# Antibody recognition of a Chlorobium RelE/ParE family toxin

This site on a Chlorobium type II toxin-antitoxin system RelE/ParE family toxin posed a mixed chemical problem. An exposed strand offered backbone hydrogen bonds, nearby helices offered nonpolar surface, and charges of both signs lay around them. All structures and outcomes described here were computed from a model and remain unverified by experiment.

Target sequence: MKYRIVSLAAEDLAGAVNYYEAQRAGLGSDFLDEFEASLDRICQCPDAWREVSHNHRRHLFRRFPYAVLYYNDGNEIIVSGVMNLRMDPEKQRQRIERM

Starting antibody Fv: VH: QVQLVQSGAEVKKPGSSVKVSCKASGGNFSIYIYGWVRQAPGQGLEWVGSVFPLLNYTNYARKFQGRVTITADKSSNIAYMELTSLRFEDTAVYYCARALLDISGGGFYQYYAGLGVWGQGTTVTVSS VL: QSALTQPPSASGSPGQSVTISCTGTYNDIGRRNSVSWYQQHAGKVPKLMIFEVSERPSGVPDRFSGSKSGNTASLTVSGLQAEDEADYYCSSGTVYKGSYVFGGGTKLTVL

Computed backbone of the complex, before any changes:
Amino acid sequence: MKYRIVSLAAEDLAGAVNYYEAQRAGLGSDFLDEFEASLDRICQCPDAWREVSHNHRRHLFRRFPYAVLYYNDGNEIIVSGVMNLRMDPEKQRQRIERM
Amino acid sequence: QVQLVQSGAEVKKPGSSVKVSCKASGGNFSIYIYGWVRQAPGQGLEWVGSVFPLLNYTNYARKFQGRVTITADKSSNIAYMELTSLRFEDTAVYYCARALLDISGGGFYQYYAGLGVWGQGTTVTVSS
Amino acid sequence: QSALTQPPSASGSPGQSVTISCTGTYNDIGRRNSVSWYQQHAGKVPKLMIFEVSERPSGVPDRFSGSKSGNTASLTVSGLQAEDEADYYCSSGTVYKGSYVFGGGTKLTVL
Repeated sequence: MKYRIVSLAAEDLAGAVNYYEAQRAGLGSDFLDEFEASLDRICQCPDAWREVSHNHRRHLFRRFPYAVLYYNDGNEIIVSGVMNLRMDPEKQRQRIERM
Repeated sequence: QVQLVQSGAEVKKPGSSVKVSCKASGGNFSIYIYGWVRQAPGQGLEWVGSVFPLLNYTNYARKFQGRVTITADKSSNIAYMELTSLRFEDTAVYYCARALLDISGGGFYQYYAGLGVWGQGTTVTVSS
Repeated sequence: QSALTQPPSASGSPGQSVTISCTGTYNDIGRRNSVSWYQQHAGKVPKLMIFEVSERPSGVPDRFSGSKSGNTASLTVSGLQAEDEADYYCSSGTVYKGSYVFGGGTKLTVL
């Protein structure tokens, strides 16, 4: 199944990769590995992952406190965010509702 | 309409360094991924490294780690590859190339690994 | 040496079909869809012919097709023409990390 990412999700990804690489060399690369693995699983089984709001789902990273936010528009997967799960729960809820 | 225009041919001595530039036209420089691929005379294609300016992320082939530095200057839309401690076997044509990205209205991006746009190549000759 | 194995040469007569194989590991080919093929005429820059196993960029004729089975990707050139004589390279890559591994290349001769 094909996917697209929104520019906001690309910015999320940039922030996370820069943050983790600054923590330790190679962690940004590990984060990207997790992101690519998450996309593969979502595209293989789009409906297998937890629904977090109407038509929106999340796929959790294994090694990082992040999730890919996505929905299926009927033709393709739209990645709407790469969300930090350690941010304020209210900000997480607002992010999901505005998608 | 996008073009990748590389700097001119270089003749270098062993032990020196070379820095090849790759200027991208067509806008949106930072959202594309740029790879560097070399080809020694009569040989195949070999990946050297890549830069993703949006993510401020570089990745190098293991063979070149410690000798290569790849950078991107977002203000000038130029990617650079610098290779140090040059050896005779570094003699090759060095290509920059840009990975495919489909952009649809509303800021939707689809990234692919395929290298769709190639620079003209920069010949680097290492000789004494 | 290359991590992907291609035959060093292939040949066919005008109008025939030729298939070039590209064999790698499960990690490089089997589990990935980021398999590409490049055409390079002598003295020219490489040109992307196939990406995502089987997709053609705009301007590439449909007589170029790609497929994958297990750890082996294939490029098929049907209706061979003289201008198809070139070197062909397969690659496998990662999307966001921008890493690549290339095959050793196949010289296609049109007889």

Numbering is sequential along each chain. Antibody residues are marked heavy or light, and unmarked residues belong to the target. Initially, CDR-H3 ran along the strand around Ile5, CDR-H2 covered helical surface around Leu32, and CDR-L3 reached Phe35 and Glu36.

## The strand edge and neighbouring helices

The first variant combined heavy Gln110Ile with light Thr94His. The glutamine had hydrogen-bonded to the Tyr3 backbone and rested on Arg4, while the threonine grazed Glu36. By the score, the pair was far inferior to the start. No reliable complex was predicted, so the cause remained unclear.

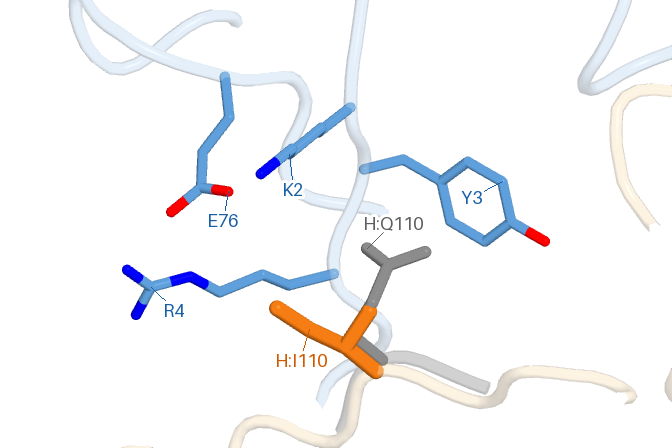
Heavy Gln110Ile beside Tyr3 and Arg4, with the old side chain gray, the new one orange and target residues blue. Throughout, dashed lines are the polar contacts of just the one model drawn; a bond that most other predictions lack is treated as absent in the text.

Heavy Leu55Ser and heavy Tyr109Thr replaced a leucine lying against Leu13, Ala14 and Leu32, and a tyrosine that covered Ser7 and Ala10 while pairing backbones with Ile5. This variant was also far inferior and could not be placed with confidence. Two small polar residues probably buried too little surface.

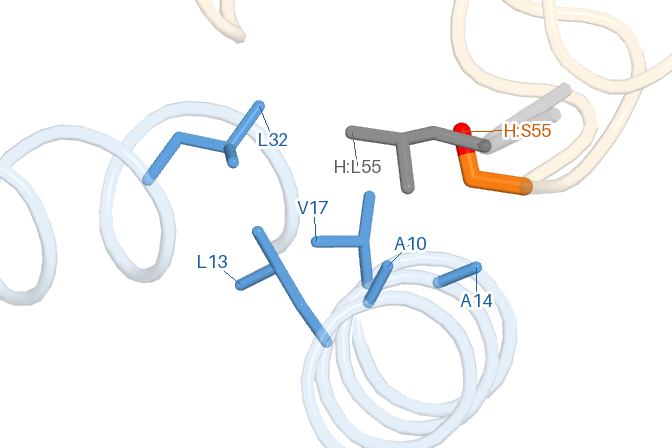
Heavy Leu55Ser near Leu13, Ala14 and Leu32.

Heavy Phe108Glu came with light Thr94Ser and light Tyr96Phe. The phenylalanine had contacted Arg4, Val6 and Ile78, and the threonine had brushed Glu36. The tyrosine had hydrogen-bonded to Tyr3 and leaned on Phe35 and Glu36. Superior by the score, this became the best design so far.

Light Phe96 nestled among Tyr3, Ile5, Phe35, Glu36 and Leu39, light Ser94 hydrogen-bonded to Glu36, and heavy Glu108 retained Arg4 and Val6. Removing the hydroxyl may have let the ring settle into nonpolar surroundings, helping offset lost CDR-H3 hydrogen bonds to Ser7 and Tyr3, although no mutation was isolated.

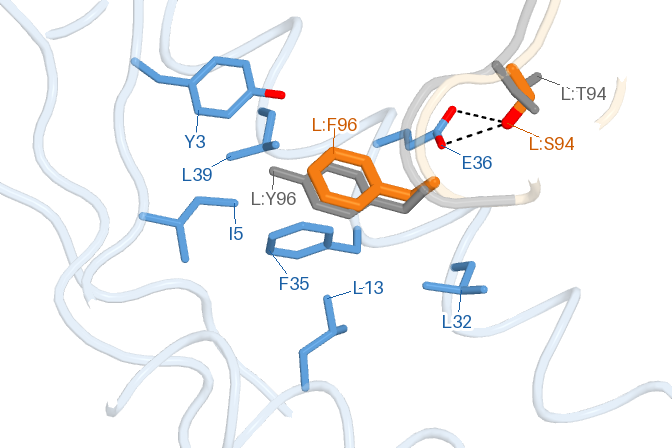
Light Tyr96Phe and light Thr94Ser with Tyr3, Phe35 and Glu36.

## The helical face

Heavy Leu54Phe and heavy Tyr57Glu altered a leucine skimming Ala10 and Ala14, and a tyrosine that hydrogen-bonded to Ser29 and covered Leu32. The result was far inferior to the best design so far, with no dependable binding geometry. A carboxylate was plausibly a poor replacement for a ring beside Leu32.

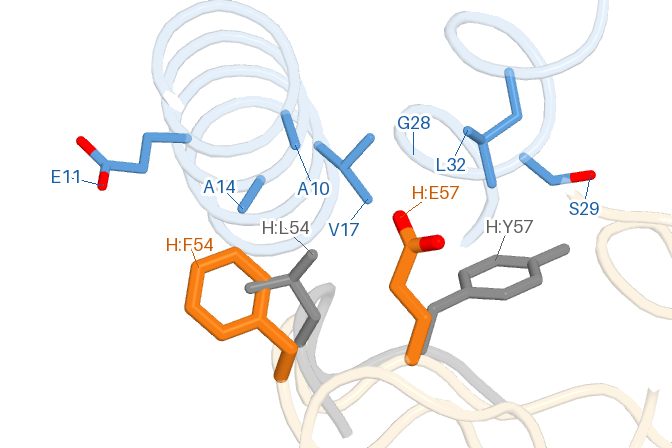
Heavy Tyr57Glu and heavy Leu54Phe, laid onto the earlier design's pose, near Ala10, Ser29 and Leu32.

Heavy Tyr57Ile changed the same tyrosine, while light Ser94Gly removed the hydroxyl bonded to Glu36. The score rated this far inferior. Its placement was uncertain, but either the missing ring or the missing hydrogen-bonding groups could have mattered.

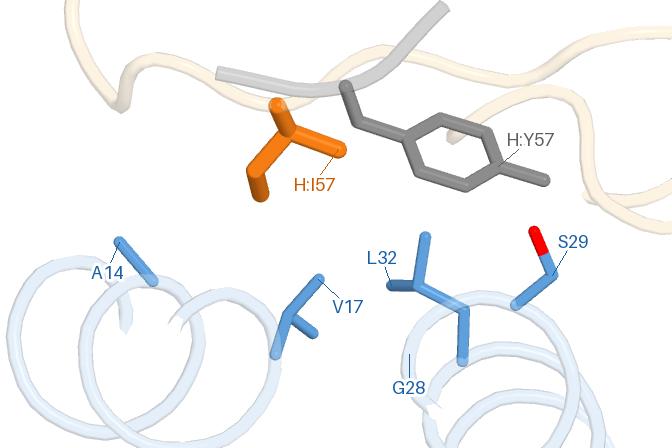
Heavy Tyr57Ile near Val17, Ser29 and Leu32.

Next, heavy Tyr57Trp replaced that partner of Ser29 and Leu32, alongside light Ser99Thr at a position without persistent target contact. This variant proved superior, and both mutations were kept. The tryptophan gave up the hydrogen bond but spanned Val17, Glu21, Gly28, Ser29 and Leu32. Since the threonine made no lasting contact either, broader aromatic coverage was the likelier, though unisolated, explanation.

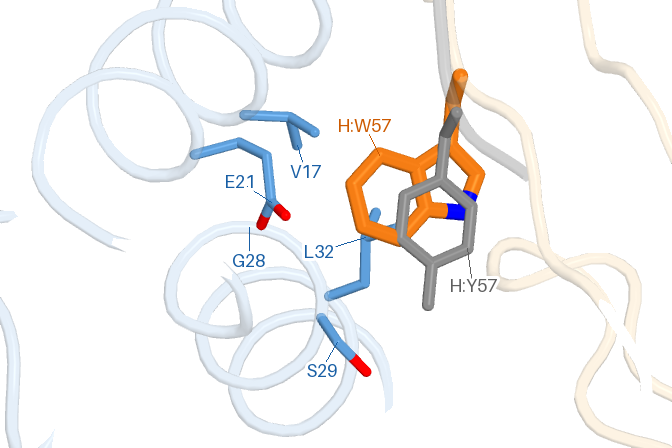
Heavy Tyr57Trp with Val17, Glu21, Gly28, Ser29 and Leu32.

## The strand and the first helix

Heavy Leu54Gln, heavy Tyr109Trp and light Arg32Thr were tried together. The leucine had lightly touched Ala10 and Ala14, the tyrosine had engaged Ser7 and the Ile5 backbone, and the arginine had just reached Glu36. The combination was far inferior by the score. Both heavy positions kept their contacts and the threonine lost only a marginal one, so the contacts did not explain so large a drop.

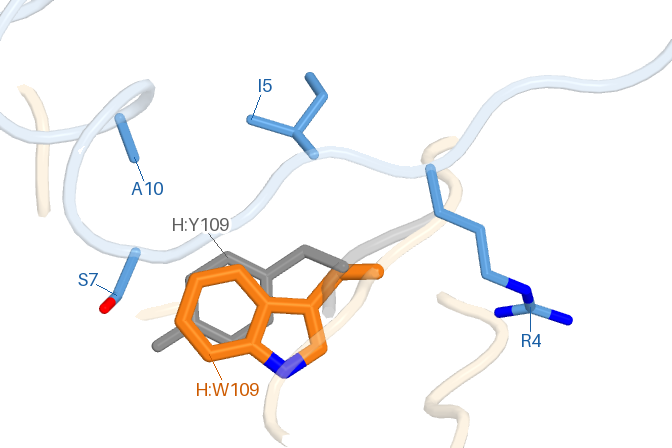
Heavy Tyr109Trp beside Ile5, Ser7 and Ala10.

Heavy Asn56Leu and heavy Gln110Glu changed residues that grazed Asn18 and rested on Arg4, respectively. An inferior design resulted. The leucine remained peripheral, while the glutamate contacted Lys2 and formed a salt bridge with Arg4. It also approached Glu76, whose repulsion may have outweighed that bridge.

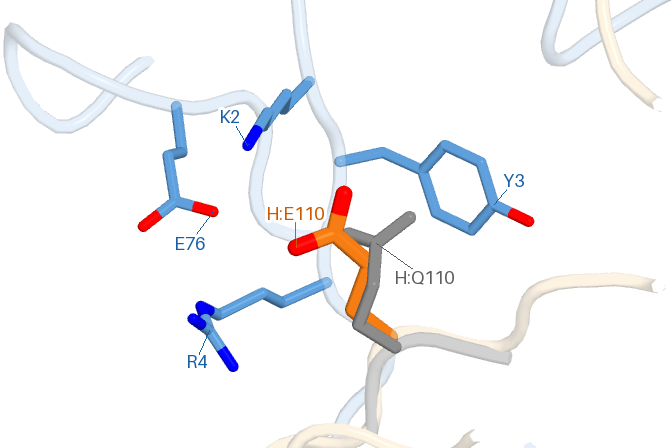
Heavy Gln110Glu among Lys2, Arg4 and Glu76.

Heavy Leu54Phe, at the fringe of Ala10 and Ala14, was then paired with light Ser94Thr, which reverted the serine bonded to Glu36. By the score, this was far inferior. The phenylalanine lay against Ala10 and Glu11, and light Lys97 gained a hydrogen bond to Ser29, but the threonine scarcely reached Glu36. Either the lost serine bond or the added bulk could have been responsible.

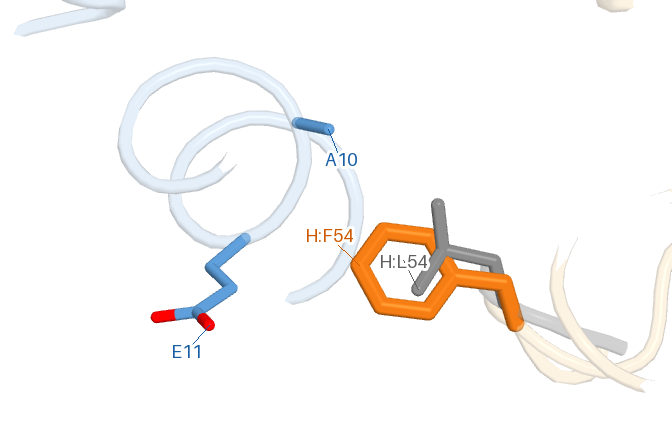
Heavy Leu54Phe beside Ala10 and Glu11.

Heavy Tyr111Phe alone removed the hydroxyl from a ring that by then only brushed Tyr3. The variant was superior and became the best design so far. The phenylalanine settled on Ile5, and light Lys97 gained packing against Ser29. A wholly nonpolar ring apparently suited the isoleucine better.

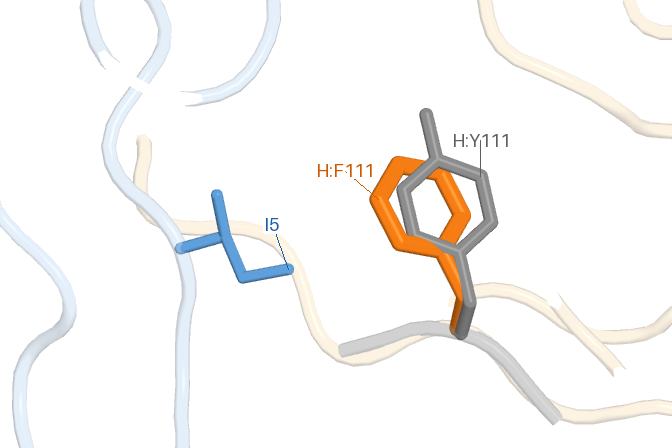
Heavy Tyr111Phe beside Ile5.

## The surface under CDR-L3

Heavy Gln110Ile was retried with light Phe96Leu. The glutamine had been skimming Lys2, Tyr3 and Arg4, whereas the phenylalanine contacted Tyr3, Ile5, Leu13, Phe35, Glu36 and Leu39. The pair scored as far inferior. The isoleucine lay on Arg4, but the leucine retained only Phe35. Light Lys97 also lost packing against Asp33 while gaining a hydrogen bond to Ser29. Leucine probably underfilled the space that the ring had occupied.

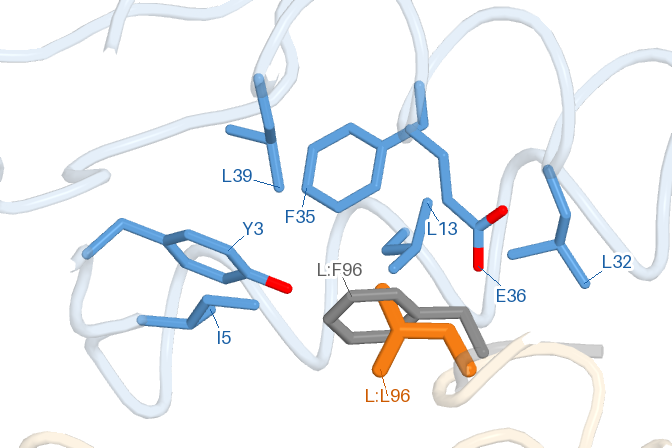
Light Phe96Leu among Tyr3, Ile5, Phe35 and Leu39.

Light Lys97Gly removed a side chain that stretched across Ser29 and Leu32 to form a salt bridge with Asp33. This single mutation made the design far inferior. Glycine held no stable contact, suggesting that the lysine's packing, charge or both mattered, though added loop flexibility could have contributed.

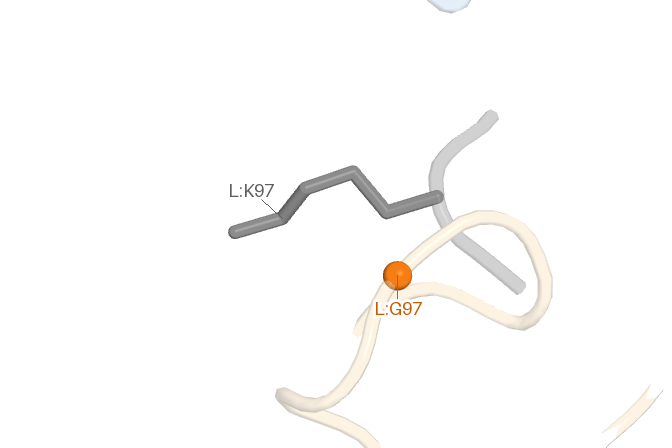
Light Lys97Gly, with the old binder laid onto the new pose.

## The charged patch and adjoining contacts

Heavy Asp102Phe and heavy Gln110Arg replaced an aspartate salt-bridged to Arg4 and the glutamine loosely touching Lys2, Tyr3 and Arg4. The score judged this variant superior, and both mutations were carried forward.

The phenylalanine hardly met Arg4, but heavy Glu108 took over the salt bridge and added contact with Ile5. Heavy Arg110 lay along Lys2 and Tyr3, hydrogen-bonded to the Tyr3 backbone and paired with Glu76. The backbone of heavy Phe111 also bonded to Tyr3. Together these gains probably outweighed placing a positive charge near Lys2.

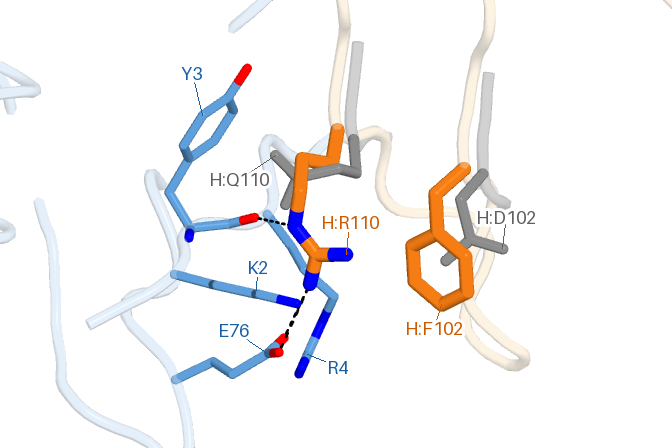
Heavy Gln110Arg and heavy Asp102Phe with Lys2, Tyr3, Arg4 and Glu76.

Heavy Glu108Met changed that new partner of Arg4, while light Phe96Ser replaced the ring against Tyr3, Ile5, Phe35 and Leu39. The variant was far inferior and yielded no trustworthy complex. Losing a charge pair and a nonpolar anchor together was the likely cause.

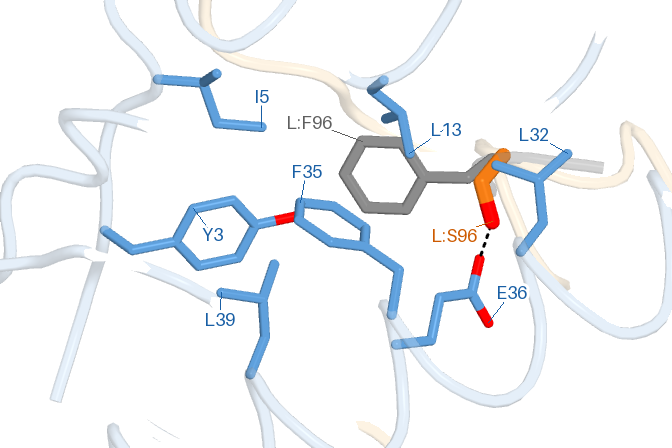
Light Phe96Ser among Tyr3, Ile5, Phe35 and Leu39.

Heavy Tyr109Leu and heavy Arg110Phe altered neighbours, the first engaging Ile5 and Ser7 and the second Lys2, Tyr3 and Glu76. This too was far inferior by the score, with an uncertain binding mode. Phenylalanine could supply neither the arginine's salt bridge nor its hydrogen bond, which may have destabilized the strand pairing.

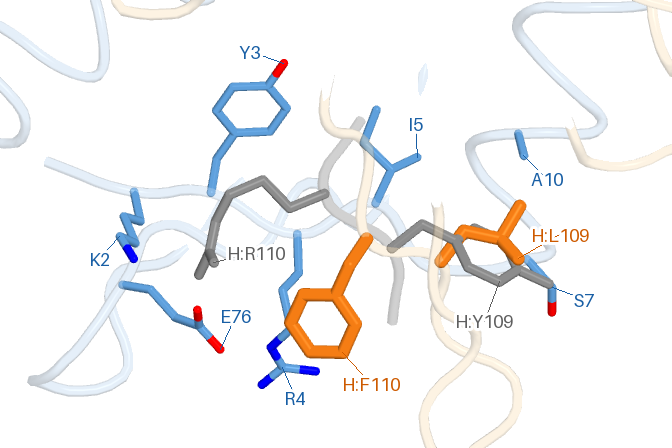
Heavy Arg110Phe and heavy Tyr109Leu near Tyr3, Ile5, Ser7 and Glu76.

Heavy Leu54Trp enlarged a residue resting on Ala10, and heavy Arg110Lys exchanged the partner of Tyr3 and Glu76 for another cation. The outcome was inferior. The tryptophan contacted Ser7 and Ala10 and hydrogen-bonded to Glu11, but the lysine merely grazed Tyr3, and neighbouring strand contacts fell away. Charge alone apparently could not replace arginine's reach and multiple hydrogen-bond donors, although the tryptophan may have shared the blame.

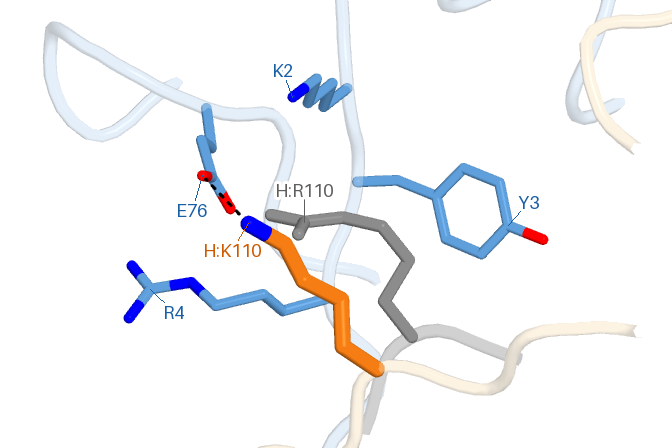
Heavy Arg110Lys with Lys2, Tyr3 and Glu76.

## The helix around Leu32 and Asp33

Heavy Trp57Leu, light Arg32Tyr and light Lys97Leu replaced the ring reaching from Val17 to Leu32 and the residues then salt-bridged to Glu36 and Asp33. By the score, the trio was far inferior. Heavy Leu57 only skimmed Ser29 and Leu32, light Tyr32 had no lasting contact, and light Leu97 kept Ser29 and Leu32 but lost Asp33. Reduced coverage and lost charge pairing probably both contributed.

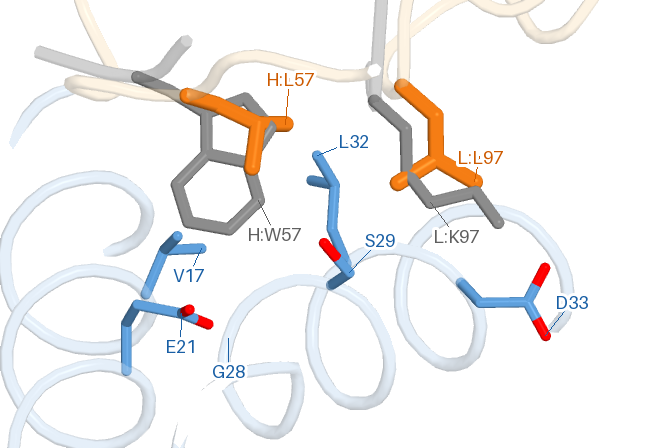
Heavy Trp57Leu and light Lys97Leu near Val17, Ser29, Leu32 and Asp33.

## The whole interface

The best design overall carried heavy Tyr57Trp, Asp102Phe, Phe108Glu, Gln110Arg and Tyr111Phe, with light Thr94Ser, Tyr96Phe and Ser99Thr. It was far superior to the start by the score, and its interface was confidently predicted.

Final sequence: VH: QVQLVQSGAEVKKPGSSVKVSCKASGGNFSIYIYGWVRQAPGQGLEWVGSVFPLLNWTNYARKFQGRVTITADKSSNIAYMELTSLRFEDTAVYYCARALLFISGGGEYRFYAGLGVWGQGTTVTVSS VL: QSALTQPPSASGSPGQSVTISCTGTYNDIGRRNSVSWYQQHAGKVPKLMIFEVSERPSGVPDRFSGSKSGNTASLTVSGLQAEDEADYYCSSGSVFKGTYVFGGGTKLTVL

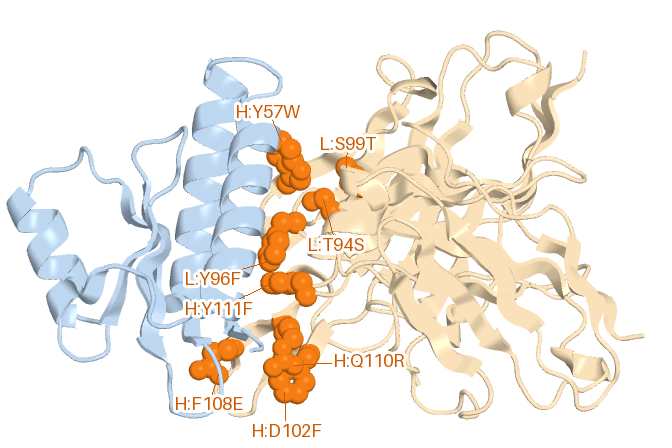
The final complex, with the target pale blue, the binder pale orange and side chains differing from the start as orange spheres.

The predictions favored aromatic packing bordered by matched charges. On nonpolar surface, that meant tryptophan at heavy 57, phenylalanine at light 96 and heavy 111, and a retained leucine at heavy 55. Along the strand, heavy Tyr109 paired backbones with Ile5, heavy Glu108 met Arg4, and heavy Arg110 linked Tyr3 and Glu76. The acidic helix was best served by light Lys97 at Asp33, and by light Ser94 and light Arg32 at Glu36.

The predictions argued against replacing those rings with aliphatic or polar side chains, stripping light Lys97, placing an acid near Glu76, or enlarging heavy Leu54. Only heavy Tyr111Phe and light Lys97Gly were tested alone, so the other preferences remained inferences from combined mutations.